# Recognition of a metallo-beta-lactamase domain by a nanobody

Target, from a metallo-beta-lactamase domain-containing protein of unclassified Acidobacteriota: MRLIPIPAAHTDGDTLIHFTRADAIMAGDFYRSTEYPNIDRNNGGSLKGMIDGLNAVIQLAGPATKIIPGHGDSADRTAVAAHRDMIVALRDKVAPLVRQGKTQEEVVAAKLTNEFDSKVTGATAMTGDRFVGQVYAELK

Starting nanobody (VHH): QVQLVESGGGLVQPRGSLRLSCAASGFTSSIYAMSWYRQAPGKEREMVSTIVFEIDRINYSDSVKGRFTISRDNAKNTVYLHMNSLKPEDTAVYYCNALALGEYPWGQGTQVTVSS

The predicted pose of the binder on its target:
């Protein structure tokens, strides 16, 4: 068992646990397999740290590794990679709007998460809009 | 200070070979894994290969399986990417990355160009 700290992910105290014998990874709250992600910026969380934590999971995992999220059902490496790709895509869609001087309200109103709703178990407008707002706050 | 330094990139013809090196220095704790990534112009950075040190797990992307081999030299904290049967599609900046205690550093990259 290895404890791997992930600075400033969901919060500033997140830890990944790698169970090398069981071939399992406990990812904690920087990975959810249900709803859109939540960055707890008030407790030191960041978009960069969340992406770094997801990348660490993907690097450590093999094709049969079980990944246990902070919320939702267990996943595999492919599901975590798709989740990370969605987060990166949303970041890349928000970034040019920030550079154009759009407000947070304008960016959230663009509903950038709509194209992902069919792939996010338990997707809601509330969690999607929350996450986009958190990405905006990171990038502004 | 933690550093990763890539070397061995260059211009090579199709079906040629290159060996990339990634030398790690300045680590005060164990390195858990080292990876090679690449980024072609206009594309996202993608994983090429990973070696997980404790369990000697090696992962390859499907696009490089059978052509590329990752290896390590524990005495020098160095990881190699042996690239054979190179194709124009392998043209990219190749980056080394390490997962260590509290650290997730990247190298500055080395250019690989495969053209006739």
């Amino acid at each position: 068992m290895r404890l791997i700290p992930i600075p400033a992910a969901h919060t500033d105290g997140d830890t990944l646990i790698h169970f090398t014998r069981a071939d399992a990874i406990m990812a904690g709250d920087f990975y959810r397999s249900t709803e859109y992600p939540n960055i707890d910026r008030n407790n030191g969380g960041s978009l960069k740290g969340m992406i770094d934590g997801l990348n660490a999971v993907i690097q450590l995992a093999g094709p049969a590794t079980k990944i246990i999220p902070g919320h939702g059902d267990s996943a595999d490496r492919t599901a975590v990679a798709a989740h990370r790709d969605m987060i990166v895509a949303l970041r890349d869609k928000v970034a040019p709007l920030v550079r154009q001087g759009k407000t947070q309200e304008e960016v959230v109103a663009a509903k950038l998460t709509n194209e992902f709703d069919s792939k996010v178990t338990g997707a809601t407008a509330m969690t999607g809009d929350r996450f986009v707002g958190q990405v905006y706050a990171e990038l502004k | 200070q933690v550093q990763l330094v890539e070397s061995g990139g260059g211009l090579v013809q199709p079906r040629g070979s290159l060996r990339l090196s990634c030398a790690a220095s300045g680590f005060t704790s164990s390195i858990y894994a080292m990876s090679w990534y690449r980024q072609a112009p206009g594309k996202e950075r993608e994983m090429v290969s990973t070696i997980v040190f404790e369990i000697d797990r090696i992962n390859y992307s499907d696009s490089v399986k059978g052509r590329f081999t990752i290896s390590r030299d524990n005495a020098k904290n160095t990881v190699y990417l042996h690239m054979n049967s190179l194709k124009p599609e392998d043209t990219a900046v190749y980056y080394c990355n390490a997962l260590a205690l509290g650290e997730y550093p990247w190298g500055q990259g080395t250019q690989v160009t495969v053209s006739s």

The site spans strands, loops and helices of the target. Its nonpolar part includes Ile4, Pro5, Ala56 and Leu60, while Arg2, Asp23 and Gln59 offer charged or polar groups. The nanobody engages it with all three complementarity-determining regions (CDRs). Numbering is sequential along each chain and follows no antibody scheme.

All structures and effects described here are computed predictions, untested by experiment. Each mutant is built on and compared with the parent, the best design so far.

## 1. E54L/R57K/L99I

E54L/R57K/L99I likely disfavors complex formation strongly. In the parent's CDR2, Glu54 and Arg57 form salt bridges with target Arg2 and Asp23, while Leu99 of CDR3 rests on target Ala56 and Leu60. The mutant cannot be placed reliably on the target. Lost charge pairing, lysine's shorter reach and altered packing could each contribute.

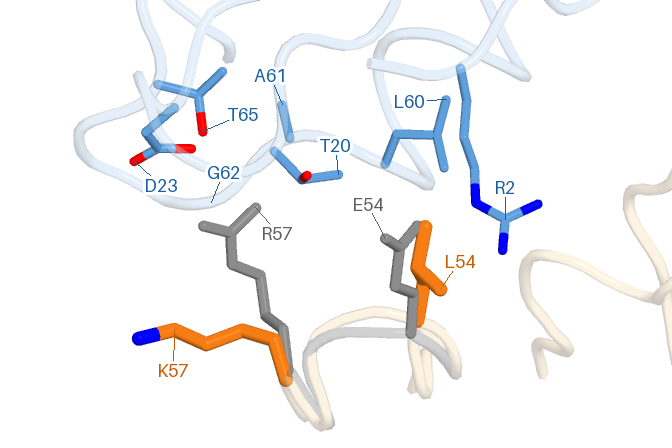
R57K and E54L, overlaid on the parent's pose near target Arg2, Asp23 and Leu60, with old side chains gray, new ones orange and target residues blue. These views use one predicted model apiece and draw its polar contacts as dashes; the description keeps to bonds found in a majority of the models.

## 2. I55Y/L99V

I55Y/L99V is predicted to be a much worse binder. The parent's Ile55, in CDR2, lies against target Thr20. Tyrosine may crowd that spot, and valine at 99 may fall short of target Ala56 and Leu60. No dependable complex emerges to distinguish these explanations.

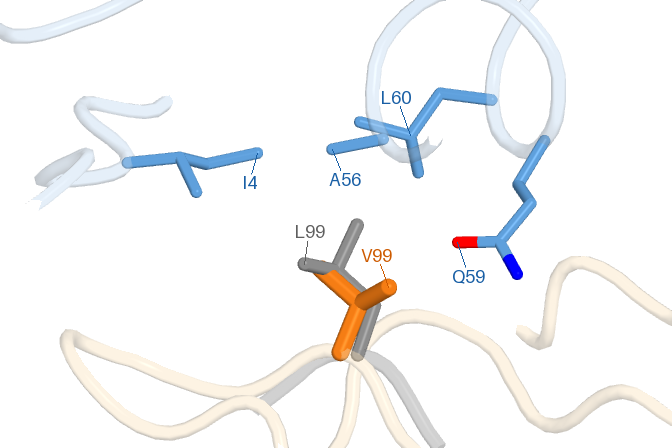
L99V beside target Ile4, Ala56, Gln59 and Leu60.

## 3. V52T

V52T is predicted to be strongly affinity-lowering. Val52 of CDR2 meets target Leu60, and this single change leaves the binding mode unresolved. Threonine has nearly the shape of valine but exchanges a methyl for a hydroxyl. The likely cost is burying a polar group against a leucine side chain that offers no hydrogen bond.

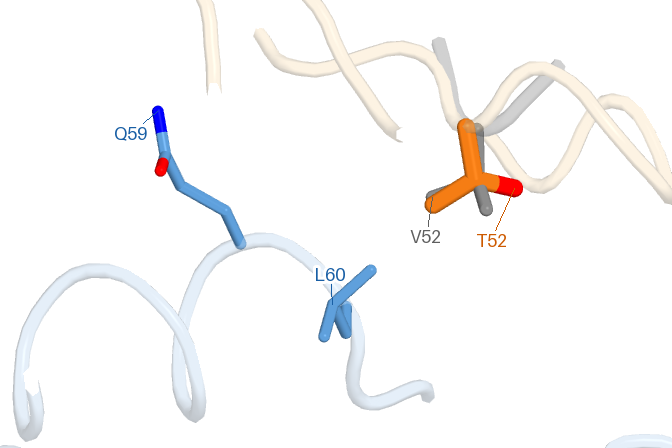
V52T beside target Gln59 and Leu60.

## 4. Y32W/I55F/N97R

Predicted affinity for Y32W/I55F/N97R drops sharply. In the parent, Tyr32 of CDR1 touches target Ile4, Ile55 touches target Thr20, and Asn97 of CDR3 hydrogen-bonds to target Gln59. All three replacements are larger, so crowding may explain why no convincing complex is found.

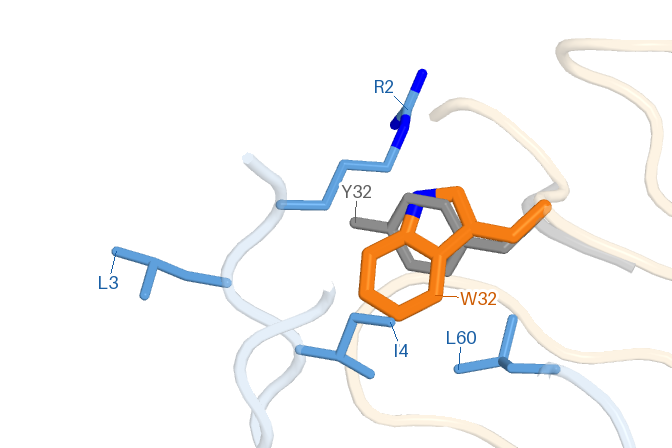
Y32W, overlaid on the parent's pose near target Arg2, Leu3, Ile4 and Leu60.

## 5. L101A

L101A likely favors complex formation, and it becomes the parent. In CDR3, alanine keeps the contact that leucine makes with target Pro5, and the neighboring Gly102 gains a backbone-to-backbone hydrogen bond with that proline. The smaller side chain presumably lets the two main chains approach more closely.

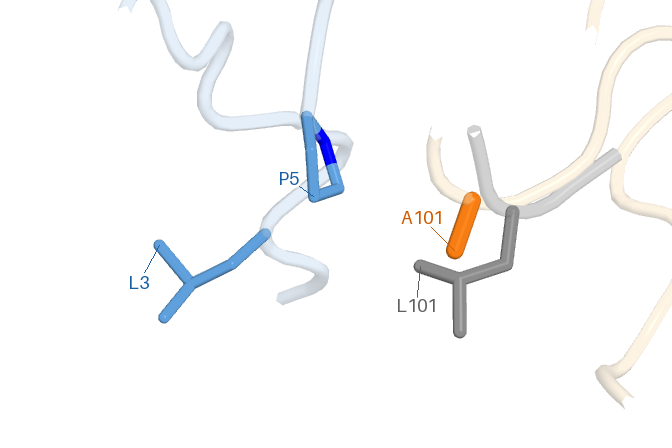
L101A beside target Leu3 and Pro5.

## 6. D56G/Y104F

D56G/Y104F is modelled as a better binder, and both mutations are carried forward. Tyr104 of CDR3 lies along target Asp52, Asn55, Ala56 and Gln59, hydrogen-bonding to the last. Phenylalanine gives up that bond and contacts target Pro7, Asp52 and Ala56. CDR2 position 56 has no persistent contact before or after.

Elsewhere, Ser35 and Arg57 lose hydrogen bonds to target Gln59 and Thr65, and Glu54 loses its packing against target Arg2. The contacts therefore do not explain the gain. Easier desolvation of the ring or a more relaxed CDR2 turn might.

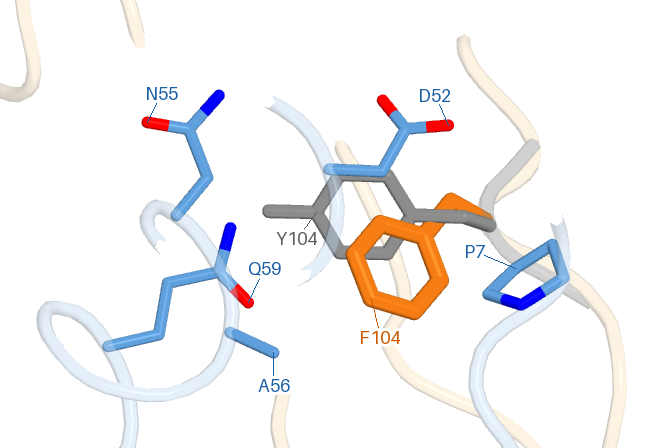
Y104F beside target Pro7, Asp52, Asn55, Ala56 and Gln59.

## 7. E54D/E103G/F104Y

E54D/E103G/F104Y is computed to be affinity-lowering. Asp54 keeps the salt bridge to target Arg2 and adds packing, CDR3 position 103 remains without a lasting partner, and the restored Tyr104 misses target Pro7. Ser35 regains its bond to target Gln59, but the binder's Asn59 loses one to that residue's backbone, and framework Glu44 loses a salt bridge to target Arg91. These losses may outweigh the gains, and the parent stays.

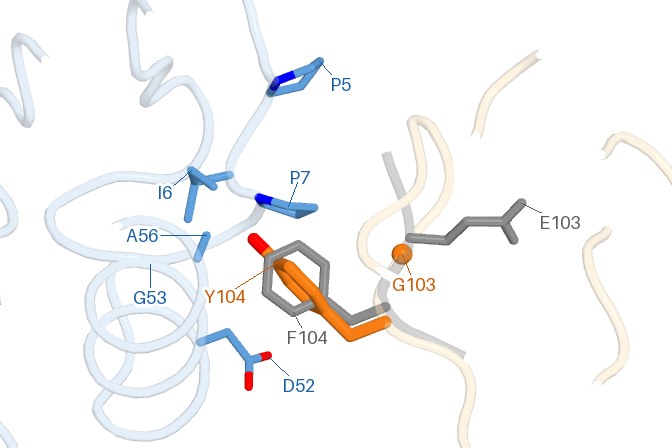
F104Y and E103G near target Pro5, Pro7, Asp52 and Ala56.

## 8. Y32Q/L99F

Predicted affinity for Y32Q/L99F falls steeply. The parent's Tyr32 and Leu99 both touch target Ile4, and Leu99 also reaches target Ala56 and Leu60. The mutant has no well-defined position on the target. Glutamine may be too polar for this patch, or phenylalanine too bulky.

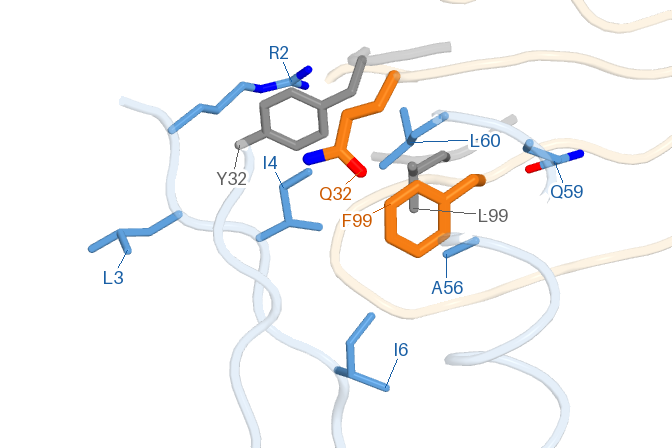
L99F and Y32Q near target Ile4, Ala56 and Leu60.

## 9. Y32I/S35Y/L99F

Y32I/S35Y/L99F likely hinders complex formation severely. Position 32 stays hydrophobic this time, yet the docking is again uncertain. Ser35 of CDR1 only grazes target Gln59 in the parent, which need not mean there is room for tyrosine. L99F, shared with the previous mutant, is a suspect, though neither mutant isolates it.

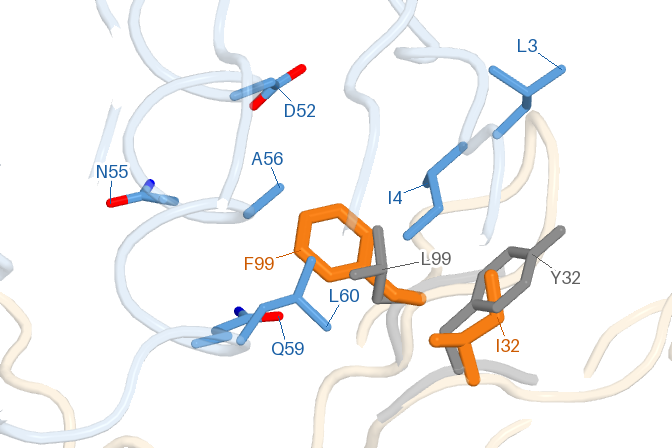
L99F and Y32I, overlaid on the parent's pose near target Ile4, Ala56 and Leu60.

## 10. Y32F/F53I/E54D

Y32F/F53I/E54D is predicted to be a better binder, and it becomes the parent. Phe32 keeps target Ile4 and adds target Arg2, while Asp54 retains its salt bridge to Arg2 and now also nestles against it. CDR2 position 53 makes no sustained contact in either form, and Phe104 gains target Asn55 and Gln59.

A closer fit around the arginine is a plausible cause. However, E54D also appears in the less favorable mutant 7, and no single mutation can be credited.

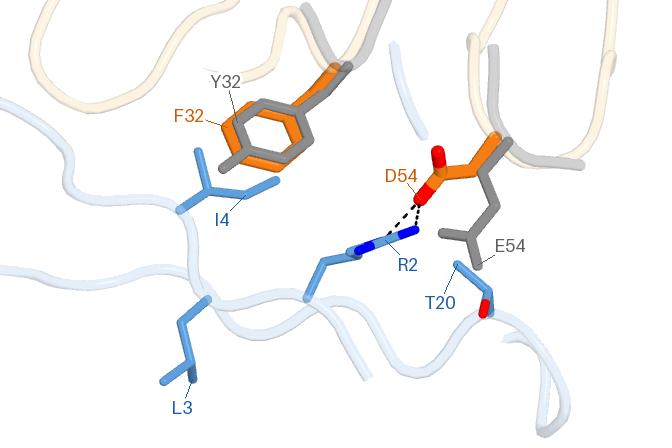
Y32F and E54D beside target Arg2, Leu3, Ile4 and Thr20.

## 11. F32Q/D54T/L99N

F32Q/D54T/L99N is modelled as strongly affinity-lowering. Polar amides replace Phe32 and Leu99, which cover target Ile4, and threonine removes the charge that pairs with target Arg2. No reliable arrangement remains, as might be expected when nonpolar packing and a salt bridge are removed together.

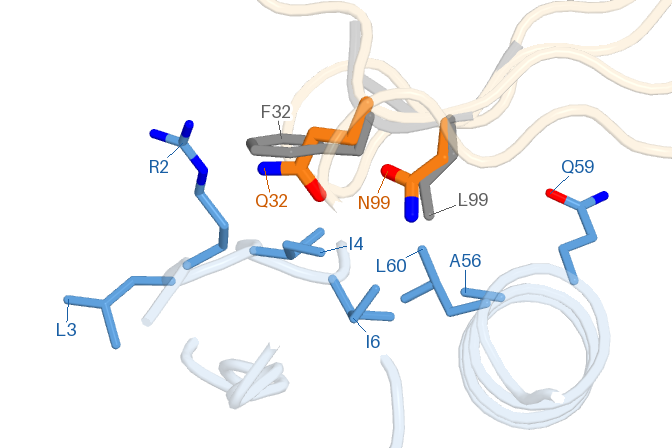
L99N and F32Q, overlaid on the parent's pose near target Arg2, Ile4, Ala56 and Leu60.

## 12. T50Y/R57L

Predicted affinity for T50Y/R57L goes far down. In the parent's CDR2, Thr50 sits against target Gln59, and Arg57 engages target Asp23, Gly62 and the Leu60 backbone. Leucine can supply neither the salt bridge nor the hydrogen bond, and tyrosine may crowd the glutamine. Either could account for the loss of a defined complex.

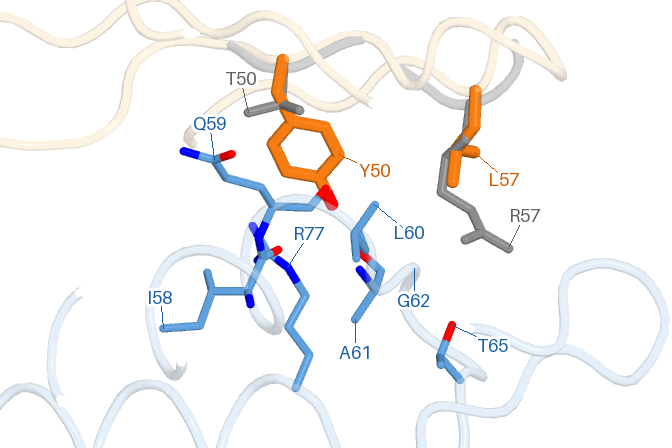
R57L and T50Y, overlaid on the parent's pose near target Gln59, Leu60 and Gly62.

## 13. S35T/N97F

S35T/N97F likely disfavors complex formation. In this parent, both Ser35 and Asn97 hydrogen-bond to target Gln59. Thr35 keeps its bond and adds packing, whereas Phe97 offers packing alone. Farther along CDR3, Leu99 loses target Ile4, Gly102 its bond to target Pro5, and Phe104 its contact with target Asn55. The pattern suggests that added bulk displaces the loop.

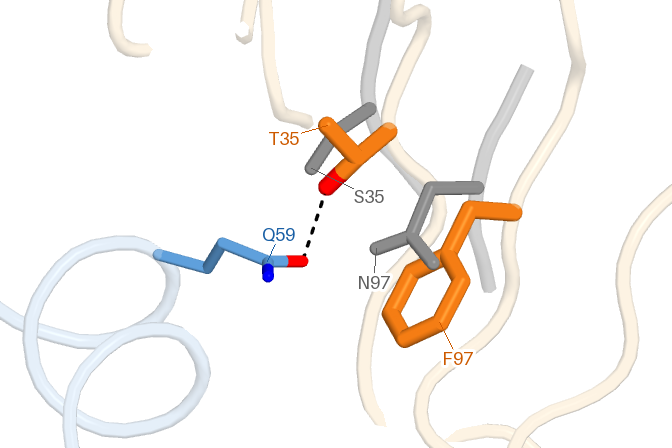
S35T and N97F beside target Gln59.

## 14. I55V/G102L/F104W

I55V/G102L/F104W is computed to be a far worse binder. Val55 still touches target Thr20, Trp104 trades target Asn55 and Gln59 for Ile4 and Ile6, and Glu44 gains target Val88. Leu102, however, loses the backbone bond to target Pro5 and finds no steady partner. That bond may require a conformation that glycine adopts more easily, and the new contacts apparently do not compensate.

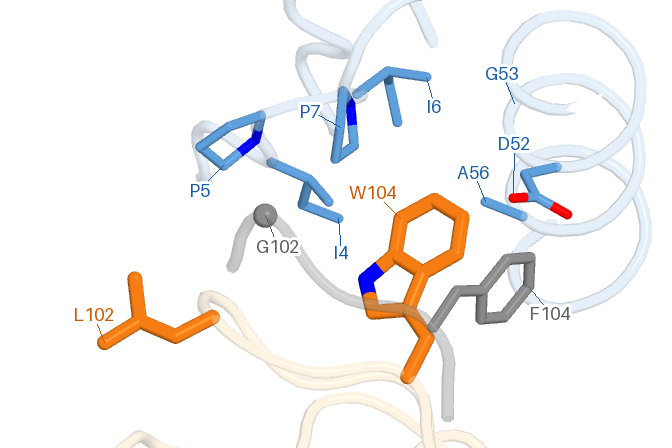
F104W and G102L near target Ile4, Pro5, Ile6, Asp52 and Ala56.

## 15. V52I/N59A

V52I/N59A is expected to lower affinity greatly. In the parent's CDR2, Asn59 hydrogen-bonds to the backbone of target Gln59 and Ala61, which an alanine side chain cannot do. Isoleucine at 52 may also overfill the space beside target Leu60. The mutant's placement is too uncertain to separate these effects.

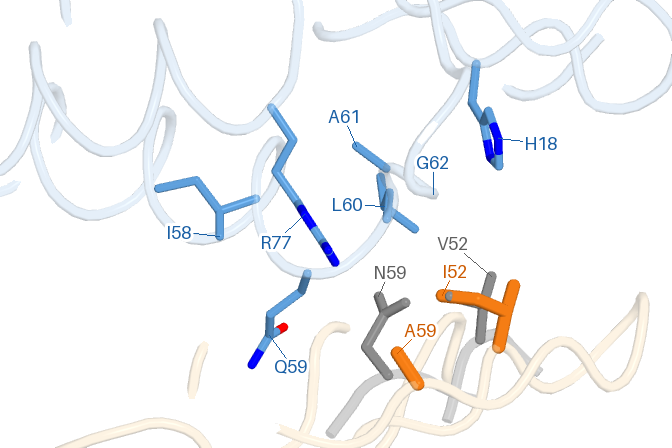
V52I and N59A near target Gln59, Leu60 and Ala61.

## 16. R57K/G102L

Predicted affinity for R57K/G102L declines sharply, and no trustworthy complex results. Lysine may be unable to bridge target Asp23 and the Leu60 backbone as arginine's broad guanidinium does, while G102L again threatens the bond to target Pro5. Each mutation appears in an earlier large setback, but neither is tested alone.

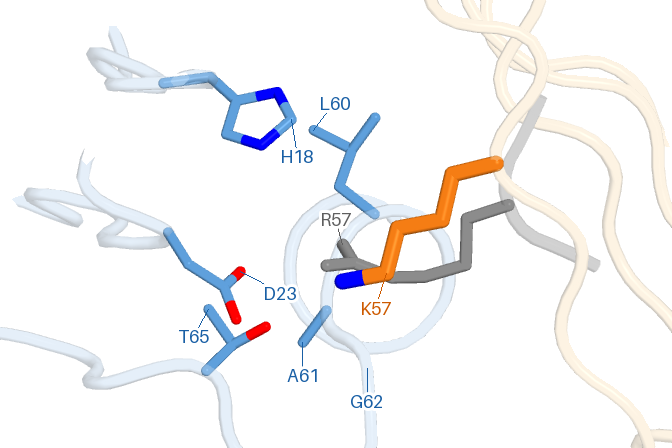
R57K near target Asp23, Leu60, Ala61 and Gly62.

## What the target asks of a binder

The best design is mutant 10, which carries Y32F/F53I/E54D/D56G/L101A/Y104F. It is predicted to bind far better than the starting nanobody, through a confidently modelled interface.

Final nanobody: QVQLVESGGGLVQPRGSLRLSCAASGFTSSIFAMSWYRQAPGKEREMVSTIVIDIGRINYSDSVKGRFTISRDNAKNTVYLHMNSLKPEDTAVYYCNALAAGEFPWGQGTQVTVSS

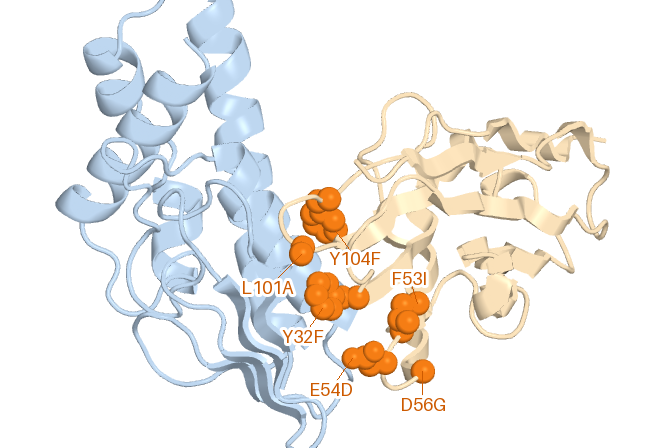
The final complex, with the target pale blue, the binder pale orange and side chains that differ from the start shown as orange spheres.

The predictions favor closely fitted nonpolar side chains on the binder: Phe32 over target Arg2 and Ile4, Val52 against target Leu60, Leu99 among target Ile4, Ala56 and Leu60, and Phe104 along the helix bearing target Asp52 and Gln59. Small residues at 101 and 102 appear to let the CDR3 backbone bond to target Pro5.

Around this core, they favor an acid at binder position 54 for target Arg2, arginine at 57 for target Asp23, and asparagine at 59 for the target backbone. Target Gln59 is met by compact polar residues at 35, 50 and 97, together with framework Tyr37.

The predictions disfavor polarity at binder position 52, the only setback traced to a single mutation. With less certainty, because the changes come in combinations, they also disfavor replacing Leu99, Arg57 or Gly102, placing glutamine at 32, and adding bulk at 35, 50, 55 or 97.